# Shaping a minibinder for a Bacillus DUF7018 domain-containing protein

Target sequence: MKLKLISMAIPLTLLLGGCTSTKDTTEIKASEEKTDKETGEESGETKYLEKVKVLTGDMHKAMEKVGDVLKKDPTLYEVQEEFDEAIMGLRKVAKSFKELDPNSEYTLPQKKIVRAMDEFELATTKLLLGMDDTTGYTFKDGINQYKQANELYIKAGYQILDVRDGKELGTTQKEKE

Starting minibinder, 63 residues: MKKREDSSDPETNKKFKDRSREARKILLIFKIFYIRQSAIFDGEELDEEALREAIEELEELSQ

A model of the two together, with the target as the first chain:
């Protein structure tokens, strides 16, 4: 998916907006009134979802930098400072996710995001503490926790879609995965 | 500390491969995350074939 590796580090999320435009599609178009201007955004729900989307893009970029370091030296012998810097970038994004303020209907998925980001922070701490010996228990435990954090984050993301679409939590993930 | 093996010492070469294997798991976990997250937040369809292939590769590395 992605993409544009050469695209340089521009935040692509600014180009987007696309999804919101289609959703209320038309249900009835009849009076969309040509004035489709977005006045002040719609509501706190729209702002929360936009912030989640922006931070998800930032998380992609941070994970990609970690990946670039690992591709240079998958043993981490020669890239420990670079790995540390990339991991700190990931942790900054995790902190920003924890600071989001959800509307009331997104409170449950946001709690799961916070838990996922706590797990990311603990996992990355173990990766940094164990990077001198990536076959050691500490590094491997960090990888397992990193995997668990990713799974929690994805589950929370599907729950955000369930809330947006008026579905019971768990529905979209079960249908798509 | 040695960066890359010269391949002259089998034990050192095996340590290099073992260490690299763990870091590759991180890359595969990220790839799996990226495929799934793109379907959630970027409006893309889930690339089920790529996801299955990445999960299988991660399972093989975790043997």
């Amino acid at each position: 998916m992605k993409l544009k590796l050469i695209s340089m580090a521009i935040p692509l999320t600014l180009l987007l907006g696309g999804c919101t435009s289609t959703k209320d599609t038309t249900e009835i178009k009849a009076s969309e009134e040509k004035t489709d201007k977005e006045t002040g955004e719609e509501s706190g729900e729209t702002k929360y979802l936009e912030k989640v989307k922006v931070l998800t893009g930032d998380m992609h970029k941070a994970m990609e930098k970690v990946g670039d370091v690992l591709k240079k030296d998958p043993t981490l012998y020669e890239v420990q400072e670079e790995f540390d810097e990339a991991i700190m970038g990931l942790r900054k994004v995790a902190k920003s996710f924890k600071e989001l303020d959800p509307n009331s209907e997104y409170t449950l998925p946001q709690k799961k995001i916070v838990r996922a980001m706590d797990e990311f922070e603990l996992a990355t701490t173990k990766l940094l503490l164990g990077m001198d010996d990536t076959t050691g228990y500490t590094f491997k435990d960090g990888i397992n926790q990193y995997k668990q954090a990713n799974e929690l984050y994805i589950k929370a993301g599907y729950q955000i879609l369930d809330v947006r679409d008026g579905k019971e939590l768990g529905t979209t993930q079960k249908e798509k995965e | 500390m040695k960066k890359r093996e010269d391949s002259s010492d089998p034990e050192t070469n095996k340590k290099f491969k073992d260490r690299s294997r763990e870091a590759r798991k991180i890359l595969l976990i990220f790839k799996i995350f990226y495929i799934r997250q793109s379907a959630i937040f970027d409006g893309e369809e889930l690339d089920e074939e790529a996801l299955r292939e990445a999960i299988e590769e991660l399972e093989e590395l975790s043997q």

The site on this DUF7018 domain-containing protein is mostly helical. It runs from target loop residues P74–Y77 and D132–T135, past L70, F139, M63 and Y146, to V52, I154 and L161. The binder lays its first helix along it. All structures and binding effects here are computed, not measured.

Substitutions are always in the binder, and each trial starts from the best design so far.

## Along the binding helix

Would you expect R36->A + E44->V + L46->F to loosen the binder's hold on the target?

Prediction: Yes, greatly. Binder R36 touches target I154 and forms a salt bridge with E177, which alanine cannot do; the other two positions have little or no contact. The variant has no reliable pose, so the cause is unclear.

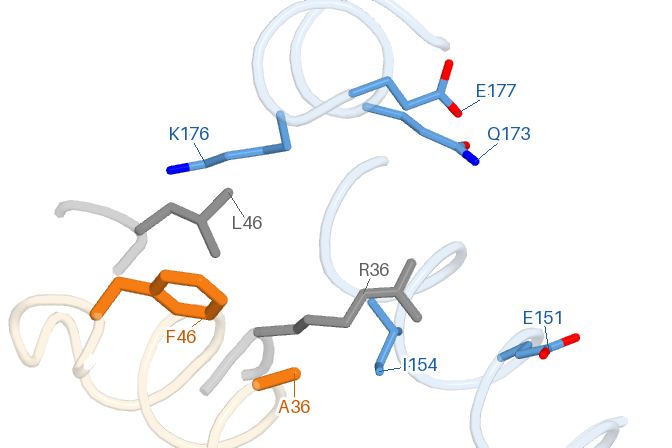
R36->A and L46->F near target I154 and E177, with old side chains gray, new ones orange and target residues blue. Only one of the repeated predictions is pictured each time, with dashes for its possible hydrogen bonds; only those that persist from model to model count as bonds in the text.

True or false: relative to the starting design, L27->Q + I29->L + Y34->H is predicted to favor binding.

Prediction: True, and all three are carried forward. Binder H34 adds a hydrogen bond to target H60, Q27 trades target G67 and K71 for L70, and L29 keeps target Y146 and K147 but leaves N150. The new bond may help, though no substitution is isolated.

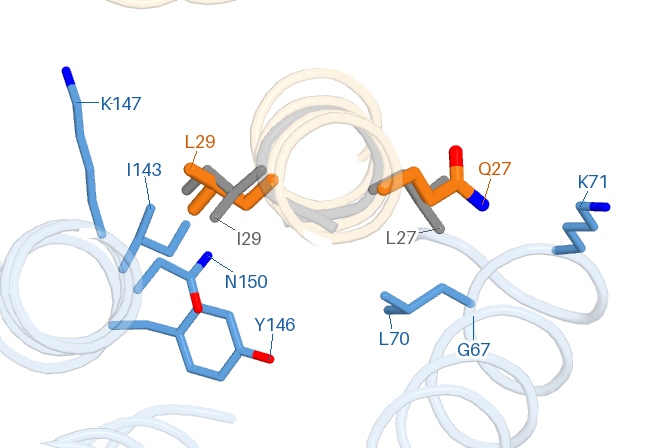
I29->L and L27->Q near target L70, Y146 and K147.

Could R19->Q boost the modelled affinity?

Prediction: No, it likely reduces it. Arginine hydrogen-bonds to target Y77 and the D132 backbone and pairs with D133. Shorter, neutral glutamine only touches target T75 and T135. The pose shifts and binder K15 takes over the salt bridge, apparently without making up the loss.

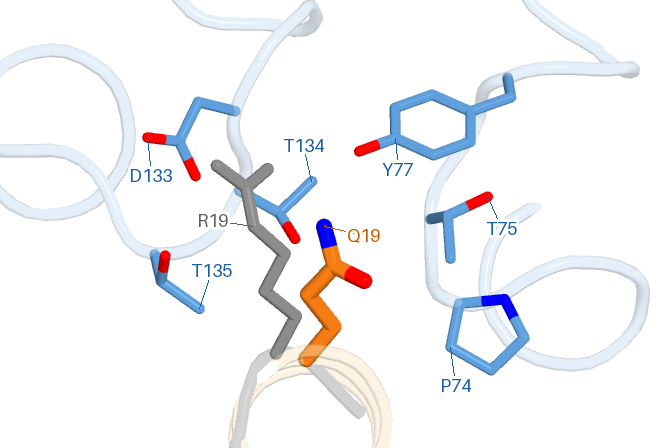
R19->Q near target T75, Y77 and D133, with the old binder laid onto the new pose.

Is the F30->Y + I40->M + E48->R variant predicted to bind more strongly?

Prediction: No, it appears far weaker. Binder Y30 leaves target V66, G67 and Y146 for E64 and a hydrogen bond to H60. Binder M40 keeps isoleucine's partners, and R48 bonds to the target backbone at E175 and K176. Displacement at position 30 may outweigh the added bonds, but the effects cannot be separated.

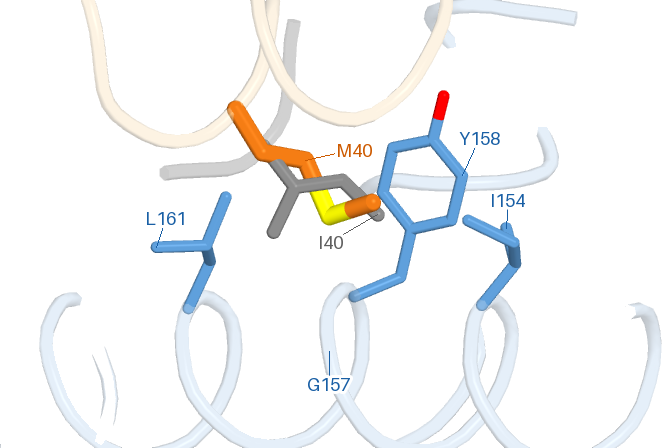
I40->M beside target I154, G157, Y158 and L161.

## The middle of the helix and its flanks

Would you expect F16->W + E22->K + F30->Y to weaken the binder's grip?

Prediction: Yes, sharply, leaving no dependable pose. Binder F16 rests on target T75, and E22 lies against target T134, F139, K140 and I143. Lysine might repel target K140, and F30->Y again features in a large loss, but neither is tested alone.

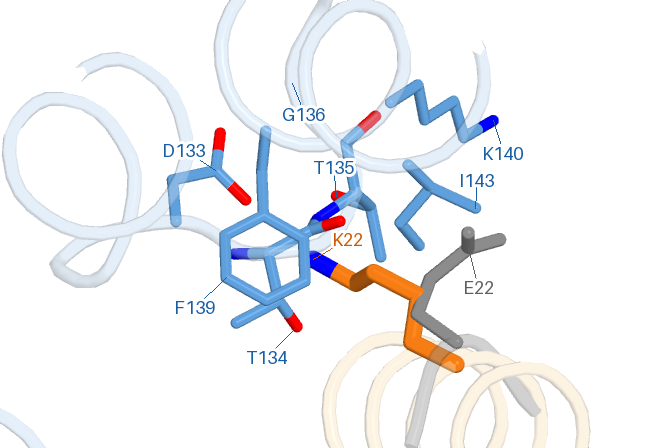
E22->K near target F139 and K140, with the variant laid onto the earlier design's pose.

True or false: F33->I + R36->F + L46->Y would improve predicted binding.

Prediction: False; it would strongly disfavor it. Binder F33 sits among target M59, M63, N150 and Y153, where isoleucine may fill less space. Phenylalanine cannot keep binder R36's salt bridges to target E151 and E177, while binder L46 is peripheral. Without a credible pose, these explanations remain guesses.

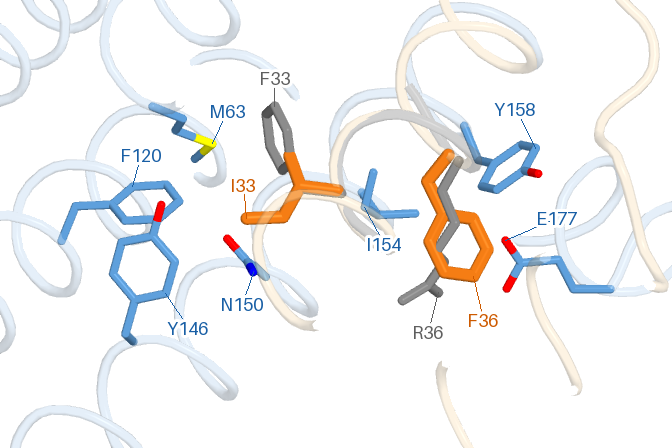
F33->I and R36->F near target M63, N150 and I154, with the variant laid onto the earlier design's pose.

Could R19->N + F33->L + H34->N raise the computed affinity?

Prediction: No, it likely falls steeply, and no trustworthy placement emerges. All three side chains shrink, putting at risk the bonds to the target's loops, the packing around target M63 and the hydrogen bond to target H60.

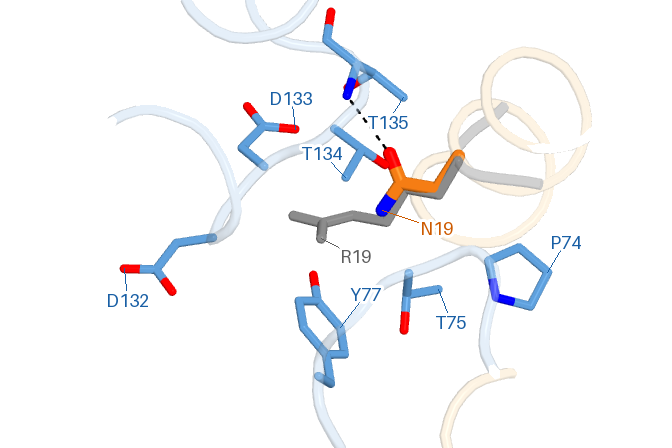
R19->N near target Y77, D132 and D133.

## The ends of the contact strip

Is the A39->S variant predicted to bind more tightly?

Prediction: No, it appears weaker. Alanine only grazes target K176, and serine has no lasting contact, which explains little. Serine's lower preference for helices may contribute.

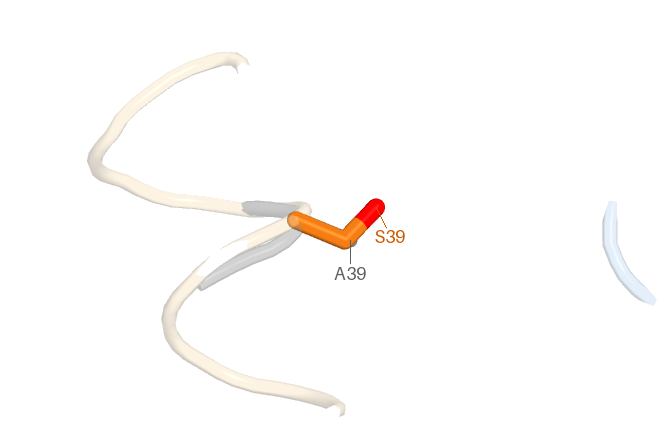
A39->S, with no target residue close enough to be drawn.

Would you expect R19->L + I40->F to loosen the hold?

Prediction: Yes, by a wide margin, with no convincing pose. Leucine cannot make arginine's side-chain bonds to target Y77, D132 and D133. Phenylalanine may also crowd isoleucine's place against target I154, G157, Y158 and L161.

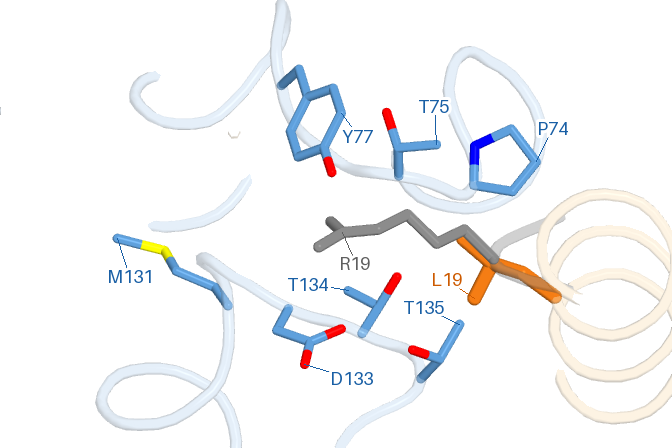
R19->L near target T75, Y77 and D133.

True or false: relative to the best design so far, R19->K + I26->V + L29->V is predicted to favor binding.

Prediction: False; it would greatly disfavor binding, and the placement becomes uncertain. Lysine keeps the charge but lacks arginine's broad hydrogen-bonding group. The smaller valines may underfill position 26, against target L70, F139 and I143, and position 29, against target Y146 and K147.

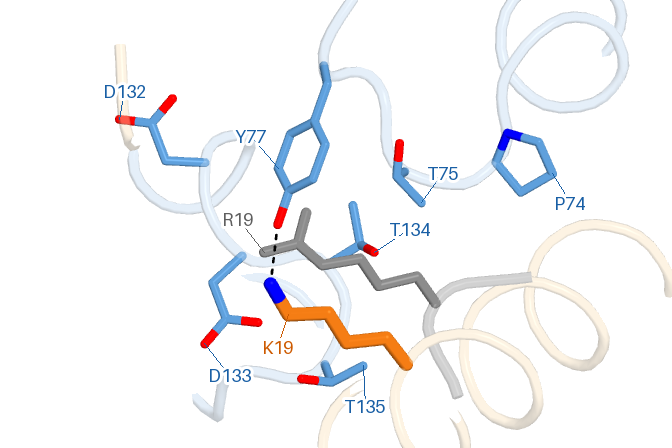
R19->K near target Y77, D132 and D133.

## Around target H60, T56 and the hydrophobic patches

Could Q37->S boost the modelled affinity?

Prediction: Yes, it likely does, and it is carried forward. Glutamine touches target T56, whereas serine hydrogen-bonds to target H60. Binder H34 gives up its own bond to that histidine, and binder F33 gains contact with it. A small hydroxyl side chain seems to let the helix settle better here.

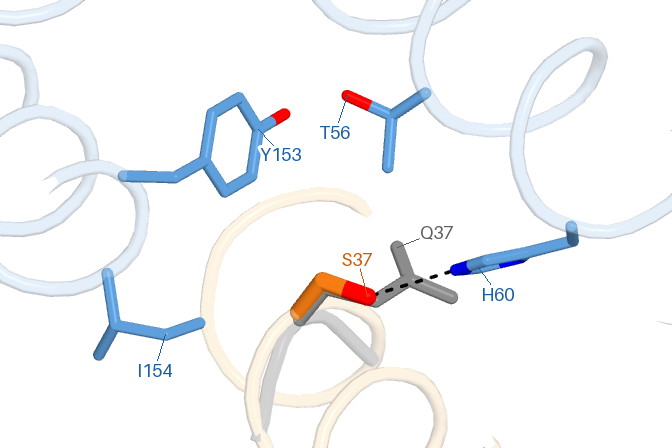
Q37->S near target T56 and H60.

Is the D18->K + I26->E + H34->Y variant predicted to bind more strongly?

Prediction: No, it appears much weaker and lacks a reliable pose. Binder I26 nestles among target L70, L127, F139 and I143, where burying a charge is probably costly. Binder D18 only brushes target T135, and the starting design already had tyrosine facing target H60, making I26->E the likeliest, though unproven, cause.

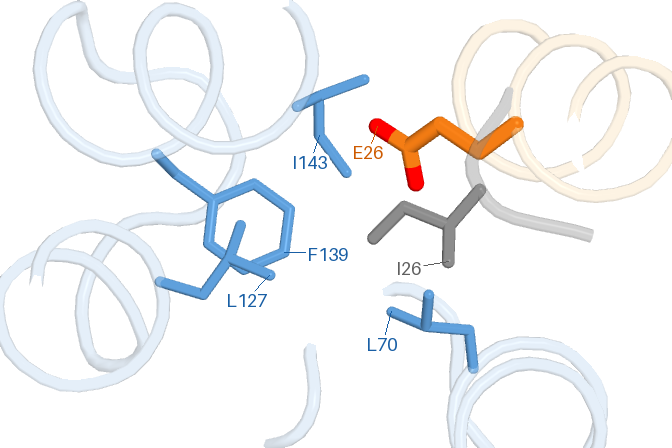
I26->E among target L70, L127, F139 and I143.

Would you expect F41->L to slacken the binder's grip?

Prediction: Yes, it loosens. Phenylalanine spans target L49, V52, K53, T56, Y153 and G157, while leucine reaches only V52 and T56. The lost coverage plausibly costs binding when nothing else changes.

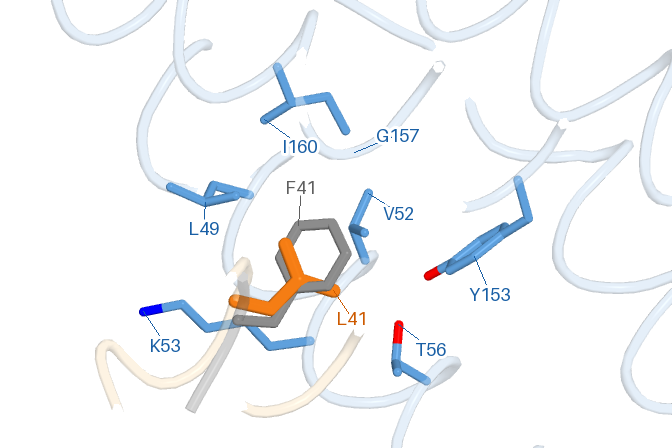
F41->L near target V52, T56 and Y153.

True or false: I26->L + F41->E would strengthen predicted binding.

Prediction: False; binding would be about the same. Binder E41 touches only target K53 and T56, while L26 trades target F139 for F83 and Y146. Binder R19 loses its salt bridge but gains a backbone bond to target T134. Leucine's packing, or glutamate's attraction to target K53, may offset the missing ring.

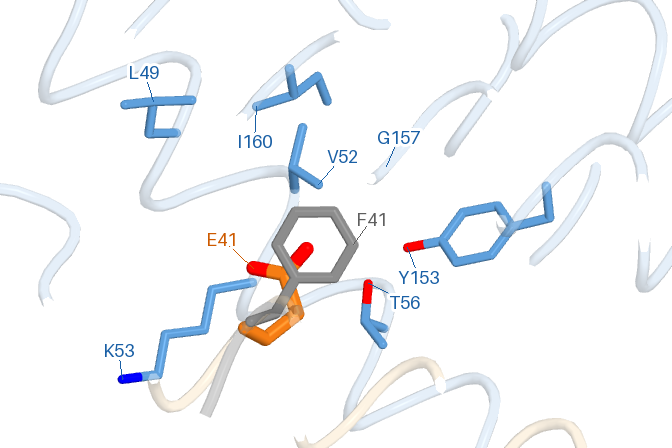
F41->E near target K53, T56 and Y153.

Could R36->Q increase the computed affinity?

Prediction: No, it likely stays level. Glutamine keeps the contact with target I154 and drops the salt bridge to E151. That charge pair therefore seems dispensable, which cautions against blaming it for the earlier losses involving this position.

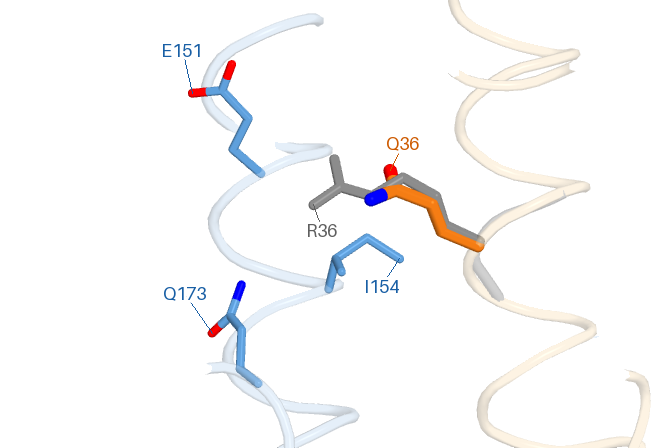
R36->Q near target E151, I154 and Q173.

## Near target P74 and Y146, and the binder's N-terminus

Is the A23->T + F30->N variant predicted to bind more tightly?

Prediction: Yes, it appears stronger, and both are carried forward. Threonine keeps alanine's contacts with target L70 and P74, adds L76, T134 and F139, and hydrogen-bonds to the P74 backbone. Asparagine gives up target V66 and G67 but stays against M63 and hydrogen-bonds to Y146. Both seem to combine a close fit with a polar partner; their separate contributions are unknown.

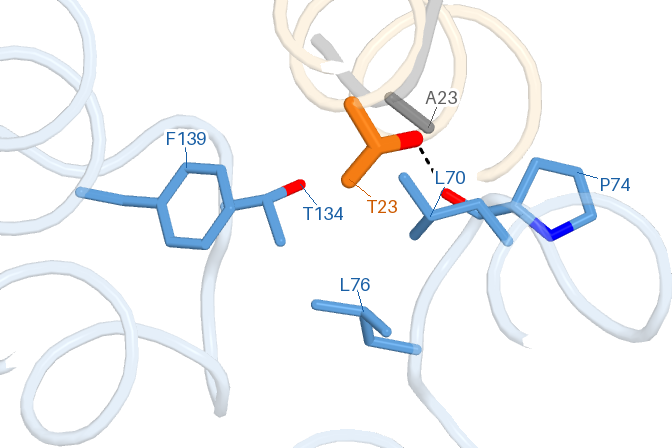
A23->T among target L70, P74, L76, T134 and F139.

Would you expect N30->R to loosen the hold?

Prediction: Yes, drastically, with no dependable pose. Asparagine fits against target M63 and bonds to Y146. This spot also accommodates phenylalanine, so arginine's charge and length together are the probable problem.

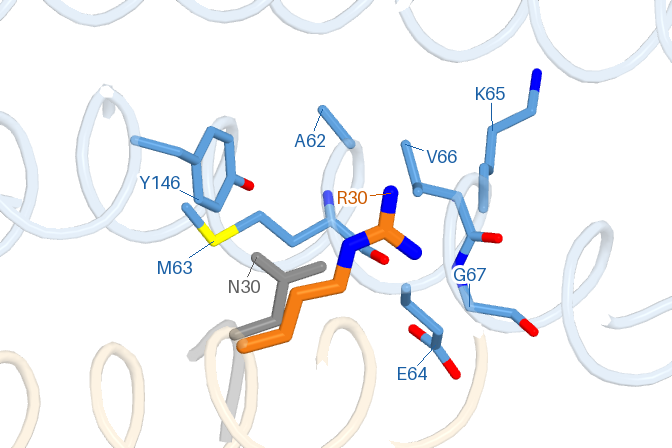
N30->R near target M63, V66 and Y146, with the variant laid onto the earlier design's pose.

True or false: K2->R + R4->G + E5->L is predicted to favor binding.

Prediction: False; binding would be essentially unaffected. Binder K2 only skims target Y77, the other two positions make no lasting contact, and none of the replacements engages the target.

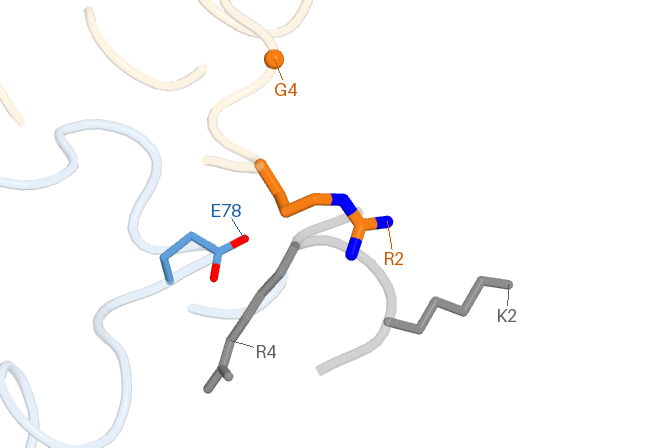
K2->R and R4->G near target E78, with the old binder laid onto the new pose.

## The whole interface

The best design overall carries A23->T + L27->Q + I29->L + F30->N + Y34->H + Q37->S. It is predicted to bind far better than the start, with a confidently modelled interface.

Final sequence: MKKREDSSDPETNKKFKDRSRETRKIQLLNKIFHIRSSAIFDGEELDEEALREAIEELEELSQ

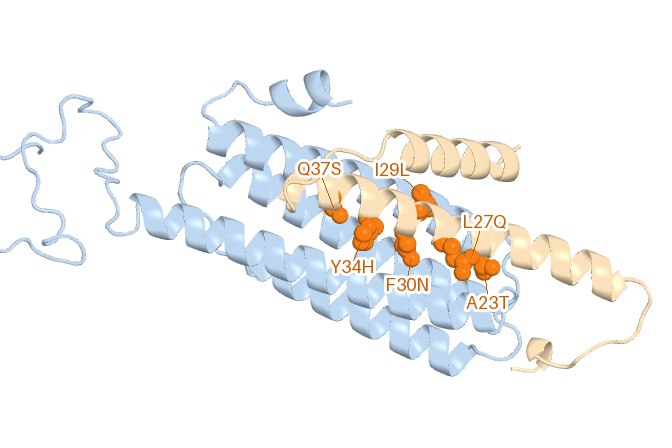
The final complex, with the target pale blue, the binder pale orange and side chains that differ from the start as orange spheres.

The predictions favor a helix with hydrophobic anchors: binder I26 against target L70, L127 and F139, binder F33 around target M59, M63 and Y153, and binder I40 and F41 around target G157. Support is most direct for F41, although glutamate there is tolerated alongside L26. The I26, F33 and I40 preferences rest on combined substitutions.

Between the anchors, the predictions favor compact polar residues with a partner: serine at binder position 37 for target H60, and, as a pair, threonine at 23 for the target P74 backbone and asparagine at 30 for target Y146. Binder Q27, L29 and H34 help as a group. Arginine is preferred at 19, reaching the target D132 backbone, though the final model lacks its D133 salt bridge. Position 36 accepts glutamine, and the N-terminal loop seems to matter little.

They argue against glutamine at binder position 19, arginine at 30, serine at 39 and leucine at 41, and less directly against a charge at 26 or tyrosine at 30.